User: A phenylalanine in the target's C-terminal loop sits among several nanobody side chains. The target is a DUF1508 domain-containing protein from Flavobacterium. What surrounds that ring?

Target: MGTFVISKRFDDRYKFVFTSRKGKTIFTSPSMELKMECEDSIEAIKANIEKYTYVKSRAANGKYFFKMMLEEIVIATSRKYTTPLLLEKGIDEIIRTAVKSDVLDFTMNEFVFPD

Starting nanobody: EVQLVESGGGVVQPGGSLRLSCAASGFTLSDDIMYWYRQAAGIERELIASIIYVGFTIYVKSVKGRFTISRDNSENTMYLQMNSLRAEDTGLYYCAKMKSGGGIISPNNPRAFDYWGQGTLVTVSS

A model of the two together, with the target as the first chain:
Amino acid sequence: MGTFVISKRFDDRYKFVFTSRKGKTIFTSPSMELKMECEDSIEAIKANIEKYTYVKSRAANGKYFFKMMLEEIVIATSRKYTTPLLLEKGIDEIIRTAVKSDVLDFTMNEFVFPD
Amino acid sequence: EVQLVESGGGVVQPGGSLRLSCAASGFTLSDDIMYWYRQAAGIERELIASIIYVGFTIYVKSVKGRFTISRDNSENTMYLQMNSLRAEDTGLYYCAKMKSGGGIISPNNPRAFDYWGQGTLVTVSS
Repeated sequence: MGTFVISKRFDDRYKFVFTSRKGKTIFTSPSMELKMECEDSIEAIKANIEKYTYVKSRAANGKYFFKMMLEEIVIATSRKYTTPLLLEKGIDEIIRTAVKSDVLDFTMNEFVFPD
Repeated sequence: EVQLVESGGGVVQPGGSLRLSCAASGFTLSDDIMYWYRQAAGIERELIASIIYVGFTIYVKSVKGRFTISRDNSENTMYLQMNSLRAEDTGLYYCAKMKSGGGIISPNNPRAFDYWGQGTLVTVSS
């Protein structure tokens, strides 16, 4: 079971992350001007999980990451993975767990999150 | 039946330490999202820390670096280690478990919670 967490950035914009059961970030949204944009994006992910594609890339340091896409729009960017197998497990965890995952709103106070 | 029991509160001087316990029964702590709240007199309960499943920990800025949330799965017990205590940390400390499912959950809304403990009192006085 994963978890969506909405947070407020220091620049007064909003973002969300999707975390694994082990507490590691799987992907991070772009920053958004409104909290409602985060809420709507999460609801869309849950409602349309099968419509997203995962564009896999290699970072300059040789690690692997993916972008979660709806058509040509980047919905979120993954953490960096050391191997393609670990990246694939991250994608599998999204597909298996995101629809039933809780959504937590941590925007009302200044909270400190792990990376 | 789900139950939460806090313990470990007491009177301590500024700069001192306390370790609070939240013993859970009726569910497995590591399968849930657990919260610590505190309530000073005349103020609404405030979220101070959360642990999501096995290790995603979140702290309010005012306690980060002083408080550490943890759990012992073999004892089905969550802990809050409180160091460098200050007078403003005085209050009744609760552990809580949120409702599962059904939309976006705001931890700042106490009506979103299924279960609370009875609280344990922490007094920081000179």

Model: Every structure and binding outcome here comes from computation, not experiment. With each chain numbered sequentially, that ring is target Phe106, met by binder Leu47, Ser50, Ile58 and Pro107. The binder's CDR3 loop pairs with the target strand from Val103 to Asp105, while CDR1 and CDR2 reach the loop around target Arg21. Each variant is built on and compared with the incumbent, the best design so far.

User: What happens on swapping binder Tyr53 to Trp? This CDR2 tyrosine rests against target Arg21.

Model: The swap is predicted to be harmless but no gain, so the incumbent stays. Tryptophan spreads onto target Met1, Gly2 and Gly23 and hydrogen bonds to Thr3 and the Ser20 backbone. Wider contact alone apparently does not improve a design.

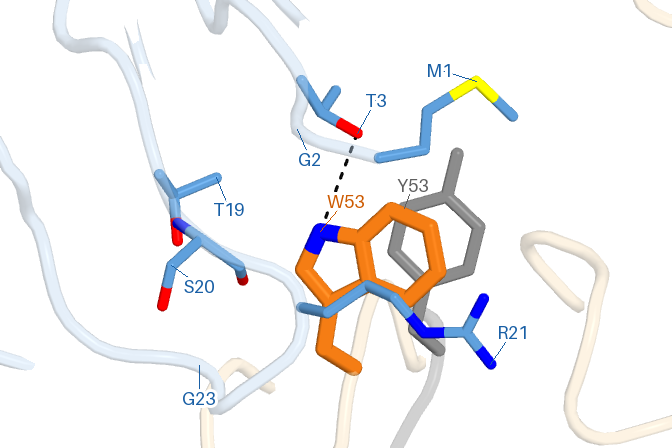
Tyr53 to Trp near target Thr3, Ser20 and Arg21, with the old side chain gray, the new one orange and target residues blue. Here and below, any dashes link polar atoms that lie close in one sampled model; the description keeps to bonds found in a majority of the models.

User: And Tyr53 to Ile, at that same contact?

Model: This variant is inferior by the score and is dropped. It has no reliable pose to inspect, but isoleucine branches close to the backbone and may strain the loop.

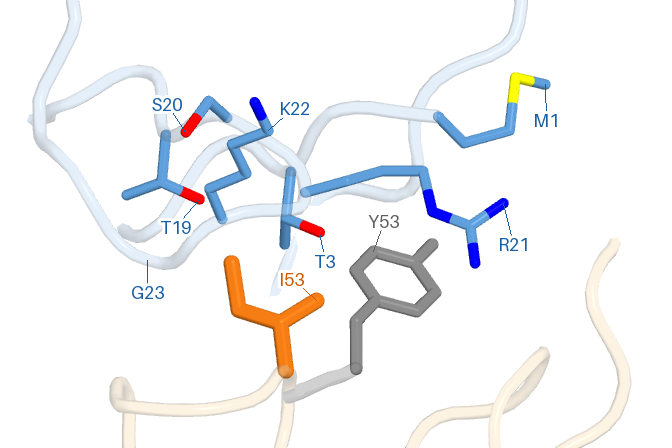
Tyr53 to Ile near target Arg21, Lys22 and Gly23.

User: In CDR2, Ile58 touches target Phe106, Phe111 and Phe113. What about Ile58 to Met?

Model: That is predicted to be harmful, so isoleucine stays. The binder's placement becomes uncertain. Perhaps flexible methionine supports this aromatic cluster less well than a compact, branched side chain.

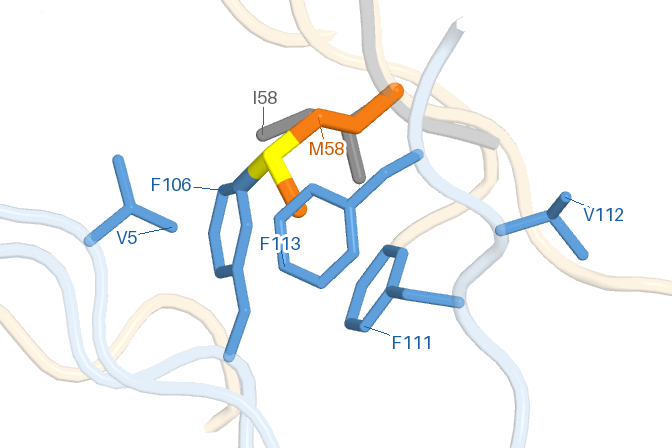
Ile58 to Met among target Phe106, Phe111 and Phe113.

User: Asp31 in CDR1 forms a salt bridge with target Arg21. How does Asp31 to Arg fare?

Model: It is about level by the score and is not adopted. The new arginine finds no lasting partner, which suggests that the bridge contributes little.

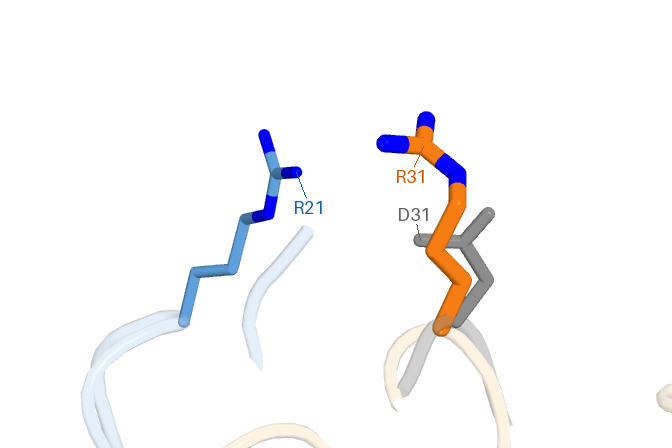
Asp31 to Arg beside target Arg21.

User: What about Val54 to Leu, where CDR2 leans on target Lys22?

Model: The swap is predicted to be helpful and gives a new incumbent. Leucine touches both target Arg21 and Lys22 and forms a backbone hydrogen bond with Arg21. In CDR3, Gly102 gains backbone bonds to target Lys46 and Asp102, and binder Gly103 to target Val103, so the benefit may come from better overall seating.

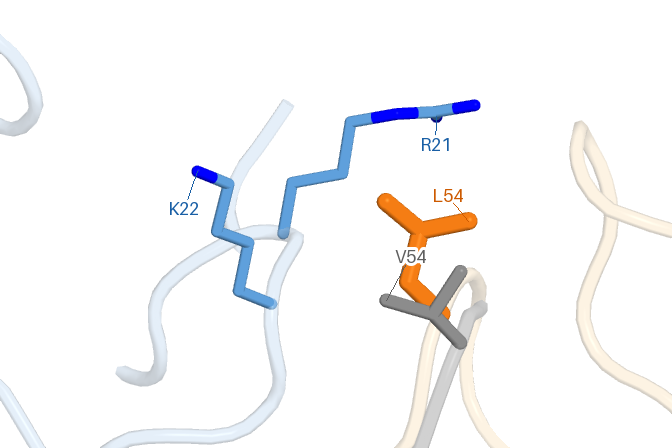
Val54 to Leu beside target Arg21 and Lys22.

User: In CDR3, Ser106 grazes target Asp105, Pro107 lies against target Asp105 and Phe106, and Asn108 meets target Met108. What about Ser106 to Asn, Pro107 to Val and Asn108 to Ser together?

Model: Far superior by the score, this variant becomes the incumbent. Val107 covers target Leu104 and Phe106 and bonds to the Asp105 backbone. The other new residues make only glancing contact, and the bonds from binder Gly102 and Gly103 disappear. Valine has the backbone NH that proline lacks, which plausibly extends the strand pairing, though no swap is isolated.

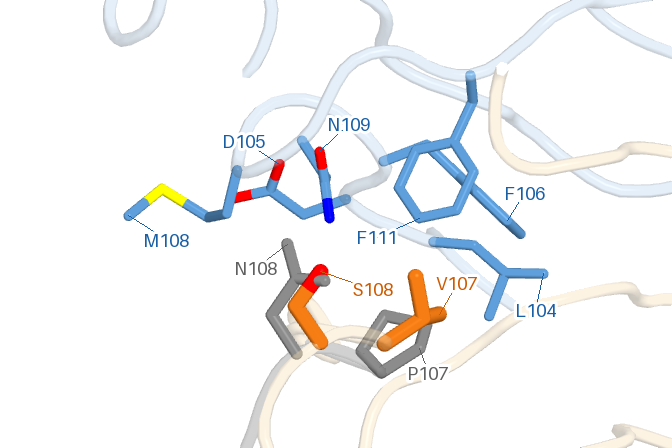
Pro107 to Val and Asn108 to Ser near target Leu104, Asp105, Phe106 and Met108.

User: Binder Asp31 pairs with target Arg21, Ile33 touches target Leu104, and Tyr53 meets target Met1 and Arg21. What comes of Asp31 to Glu, Ile33 to Leu and Tyr53 to Phe?

Model: The set is predicted to be very harmful and is discarded. Phenylalanine keeps the ring's contacts, but Glu31 loses the salt bridge and Leu33 leaves target Leu104. Binder Ser30, Ile52 and Leu54 also lose contacts. Even conservative changes may add up to a poor fit.

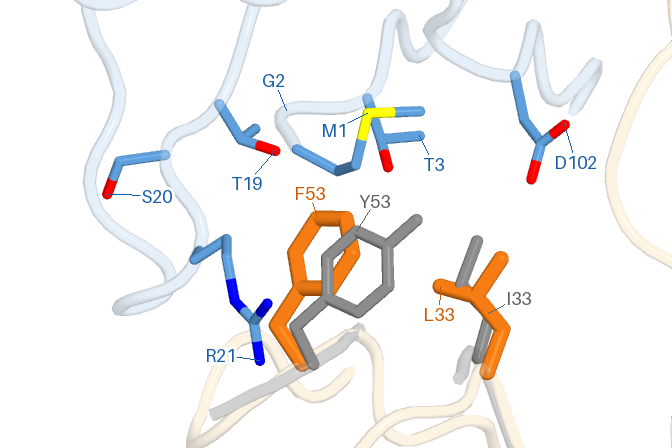
Tyr53 to Phe and Ile33 to Leu near target Met1, Thr3, Arg21 and Asp102.

User: Consider Tyr35 to Thr, Thr57 to Pro and Gly103 to Leu, one in each CDR. The originals only brush the target: Tyr35 at Leu104 and Phe106, Thr57 at Val112 and Pro114, and Gly103 at Val103.

Model: By the score, this is far inferior, and the incumbent holds. No dependable pose emerges, so contacts cannot explain it. Adding proline or removing glycine could distort a loop, and the tyrosine may support the fold.

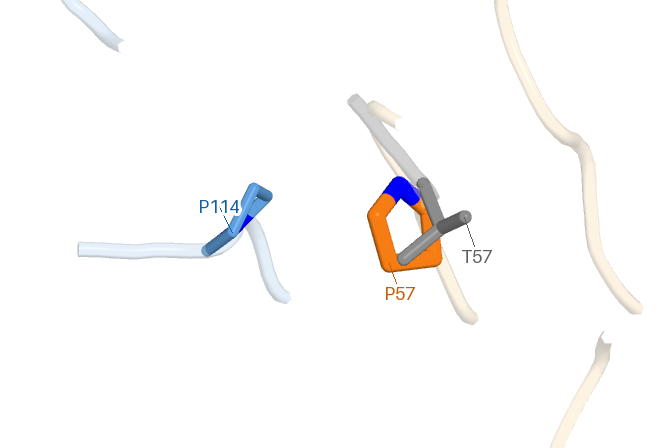
Thr57 to Pro beside target Pro114.

User: What about Met98 to Thr, Ser100 to Arg and Asn106 to Ser in CDR3? The first two have no stable target contact, and Asn106 skims target Asp105 and Met108.

Model: Together they are predicted to be helpful, and all carry forward. Arg100 forms a salt bridge with target Asp102, and the backbone bonds from binder Gly102 and Gly103 return. Thr98 has no steady partner and Ser106 is peripheral. Charge pairing is a likely contributor, but it is not tested alone.

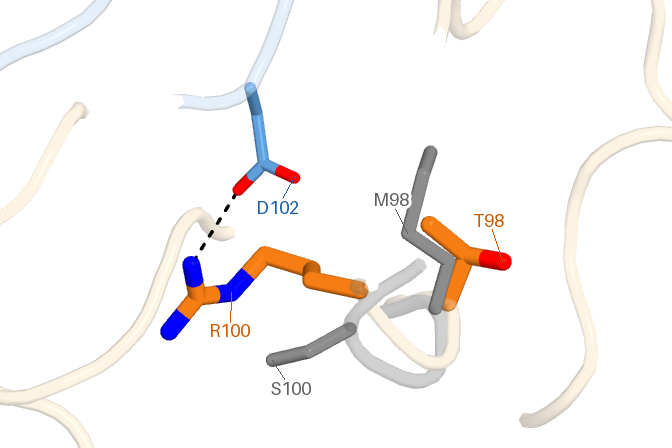
Ser100 to Arg and Met98 to Thr with target Asp102.

User: Binder Tyr53 still rests on target Met1 and Arg21. What does Tyr53 to Gly do?

Model: It is superior by the score and takes over as incumbent. Glycine hardly touches the target, but binder Ile33 gains target Thr3, Phe56 gains target Val17, and Leu54 moves its backbone bond from target Arg21 to Lys22. Binder Ser30 releases Arg21 too. With tryptophan neutral and isoleucine unfavorable, backbone freedom may matter more here than side-chain contact.

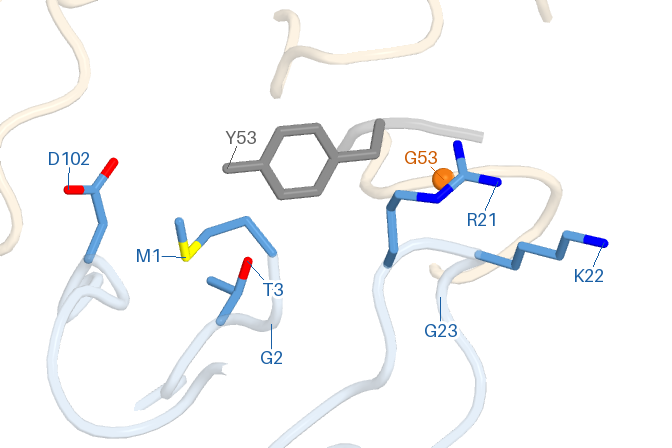
Tyr53 to Gly near target Met1, Arg21, Lys22 and Gly23.

User: Binder Arg100 bridges to target Asp102, Gly103 bonds to target Val103, and Ile105 pairs with that strand while touching target Asp102 and Leu104. How about Arg100 to Lys, Gly103 to Phe and Ile105 to Leu?

Model: This combination is predicted to be harmful and is left behind. Leu105 keeps the strand pairing, but Lys100 makes no salt bridge and Phe103 lacks the glycine's backbone bond. A looser fit around target Asp102 and Val103 may be responsible.

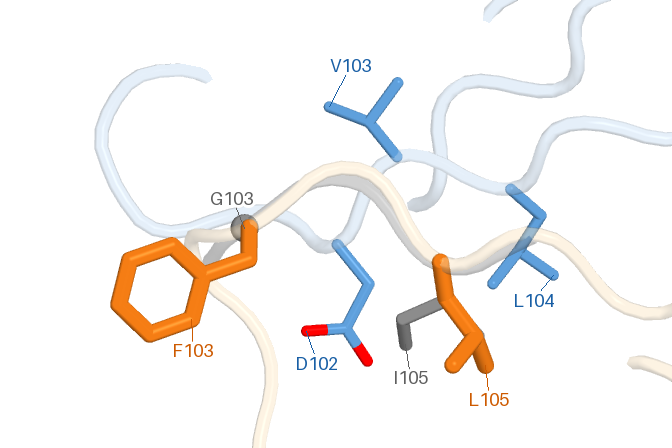
Ile105 to Leu and Gly103 to Phe along target Asp102, Val103 and Leu104.

User: And binder Ser106 to Lys? The serine lightly touches target Asp105 and Met108.

Model: The prediction is that it is harmless, with no advantage, so serine stays. Lysine only grazes target Asp105, and binder Ile104 loses contact with target Glu39. A nearby opposite charge does not guarantee a salt bridge.

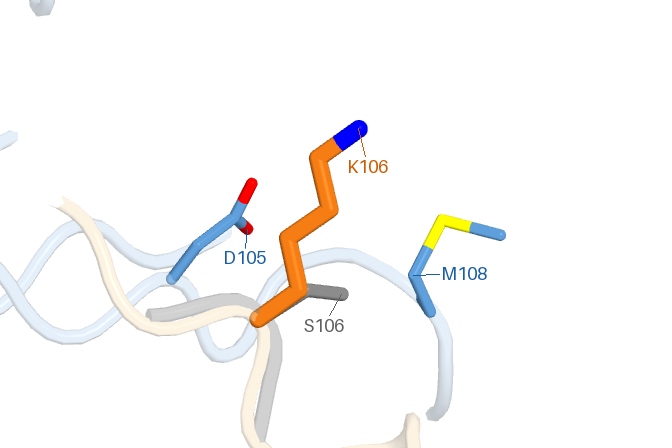
Ser106 to Lys near target Asp105 and Met108.

User: Binder Phe56 nestles among target Val17, Thr19, Gly23, Phe113 and Pro114. Tyr35 brushes target Leu104 and Phe106, and Gly55 brushes target Lys22. What about Tyr35 to Asn, Gly55 to Glu and Phe56 to Tyr?

Model: The variant is inferior by the score, leaving the incumbent in place. Glu55 gains a salt bridge with target Lys24, but Tyr56 trades target Phe113 for Val5, Asn35 has no stable contact, and binder Gly102 loses its bonds. Those losses may outweigh the new bridge.

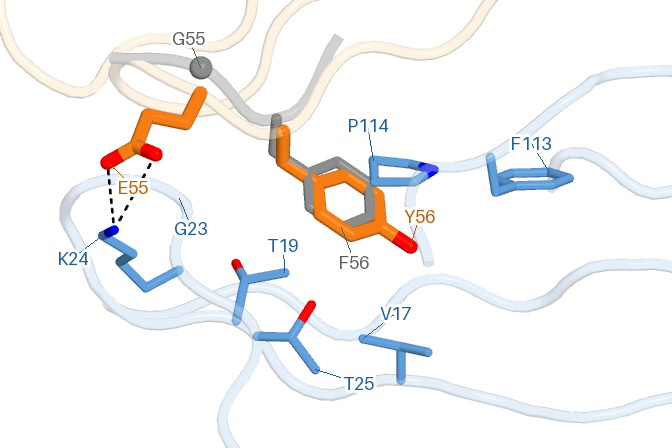
Phe56 to Tyr and Gly55 to Glu near target Val17, Lys24 and Phe113.

User: What of Phe56 to Asn, Gly102 to Lys and Ser106 to Lys? Binder Phe56 and Ser106 sit as before, and the Gly102 backbone bonds to target Lys46 and Asp102.

Model: These swaps are predicted to be very harmful, and none is kept. Asn56 retains only target Gly23 and Pro114, Lys102 loses the backbone bonds, and Lys106 lies against target Asp105. Since Lys106 alone is neutral, the lost ring or lost glycine is the likelier cause.

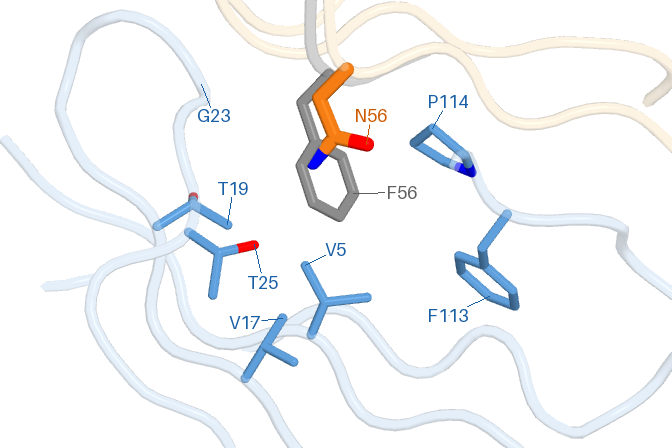
Phe56 to Asn among target Val17, Gly23, Phe113 and Pro114.

User: Binder Ile52 touches target Thr3, Phe56 fills that same patch, and Gly103 bonds to target Val103. How do Ile52 to Thr, Phe56 to Thr and Gly103 to Leu fare?

Model: They are far inferior by the score and are rejected. Without a trustworthy pose, the reason is a guess: smaller, more polar residues may underfill the CDR2 interface, while leucine may restrict CDR3.

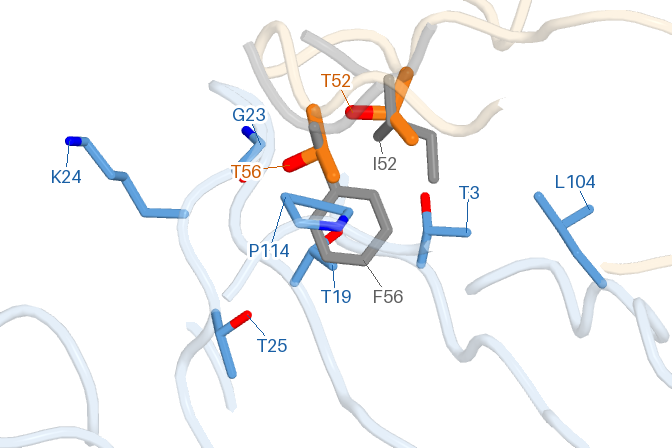
Phe56 to Thr and Ile52 to Thr, laid onto the earlier design's pose, near target Thr3, Thr19 and Pro114.

User: Which design is best overall?

Model: It carries Tyr53 to Gly, Val54 to Leu, Met98 to Thr, Ser100 to Arg, Pro107 to Val and Asn108 to Ser. It is far superior to the start by the score, and its predicted interface is confident.

Final nanobody: EVQLVESGGGVVQPGGSLRLSCAASGFTLSDDIMYWYRQAAGIERELIASIIGLGFTIYVKSVKGRFTISRDNSENTMYLQMNSLRAEDTGLYYCAKTKRGGGIISVSNPRAFDYWGQGTLVTVSS

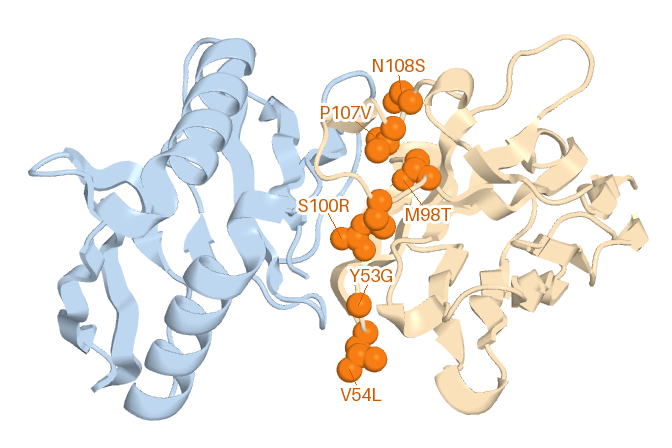
The final complex, with the target pale blue, the binder pale orange and side chains that differ from the start as orange spheres.

User: What does this target want from a binder?

Model: The predictions favor hydrophobic cover for target Phe106, Phe111 and Phe113, supplied by binder Leu47, Val60, branched Ile58 and aromatic Phe56. They also favor backbone pairing with target Val103 and Asp105 through binder Gly103, Ile105 and Val107, with Arg100 opposite target Asp102. In CDR2, flexible Gly53 beside Leu54 suits the loop around target Lys22. Binder Tyr59 and Lys61 hold target Val112 and Glu110, although no swap tests them.

The predictions argue against isoleucine at binder position 53 and methionine at 58. Replacing Phe56, or adding bulk at Gly102 or Gly103, also looks unfavorable, though that evidence comes only from combined swaps.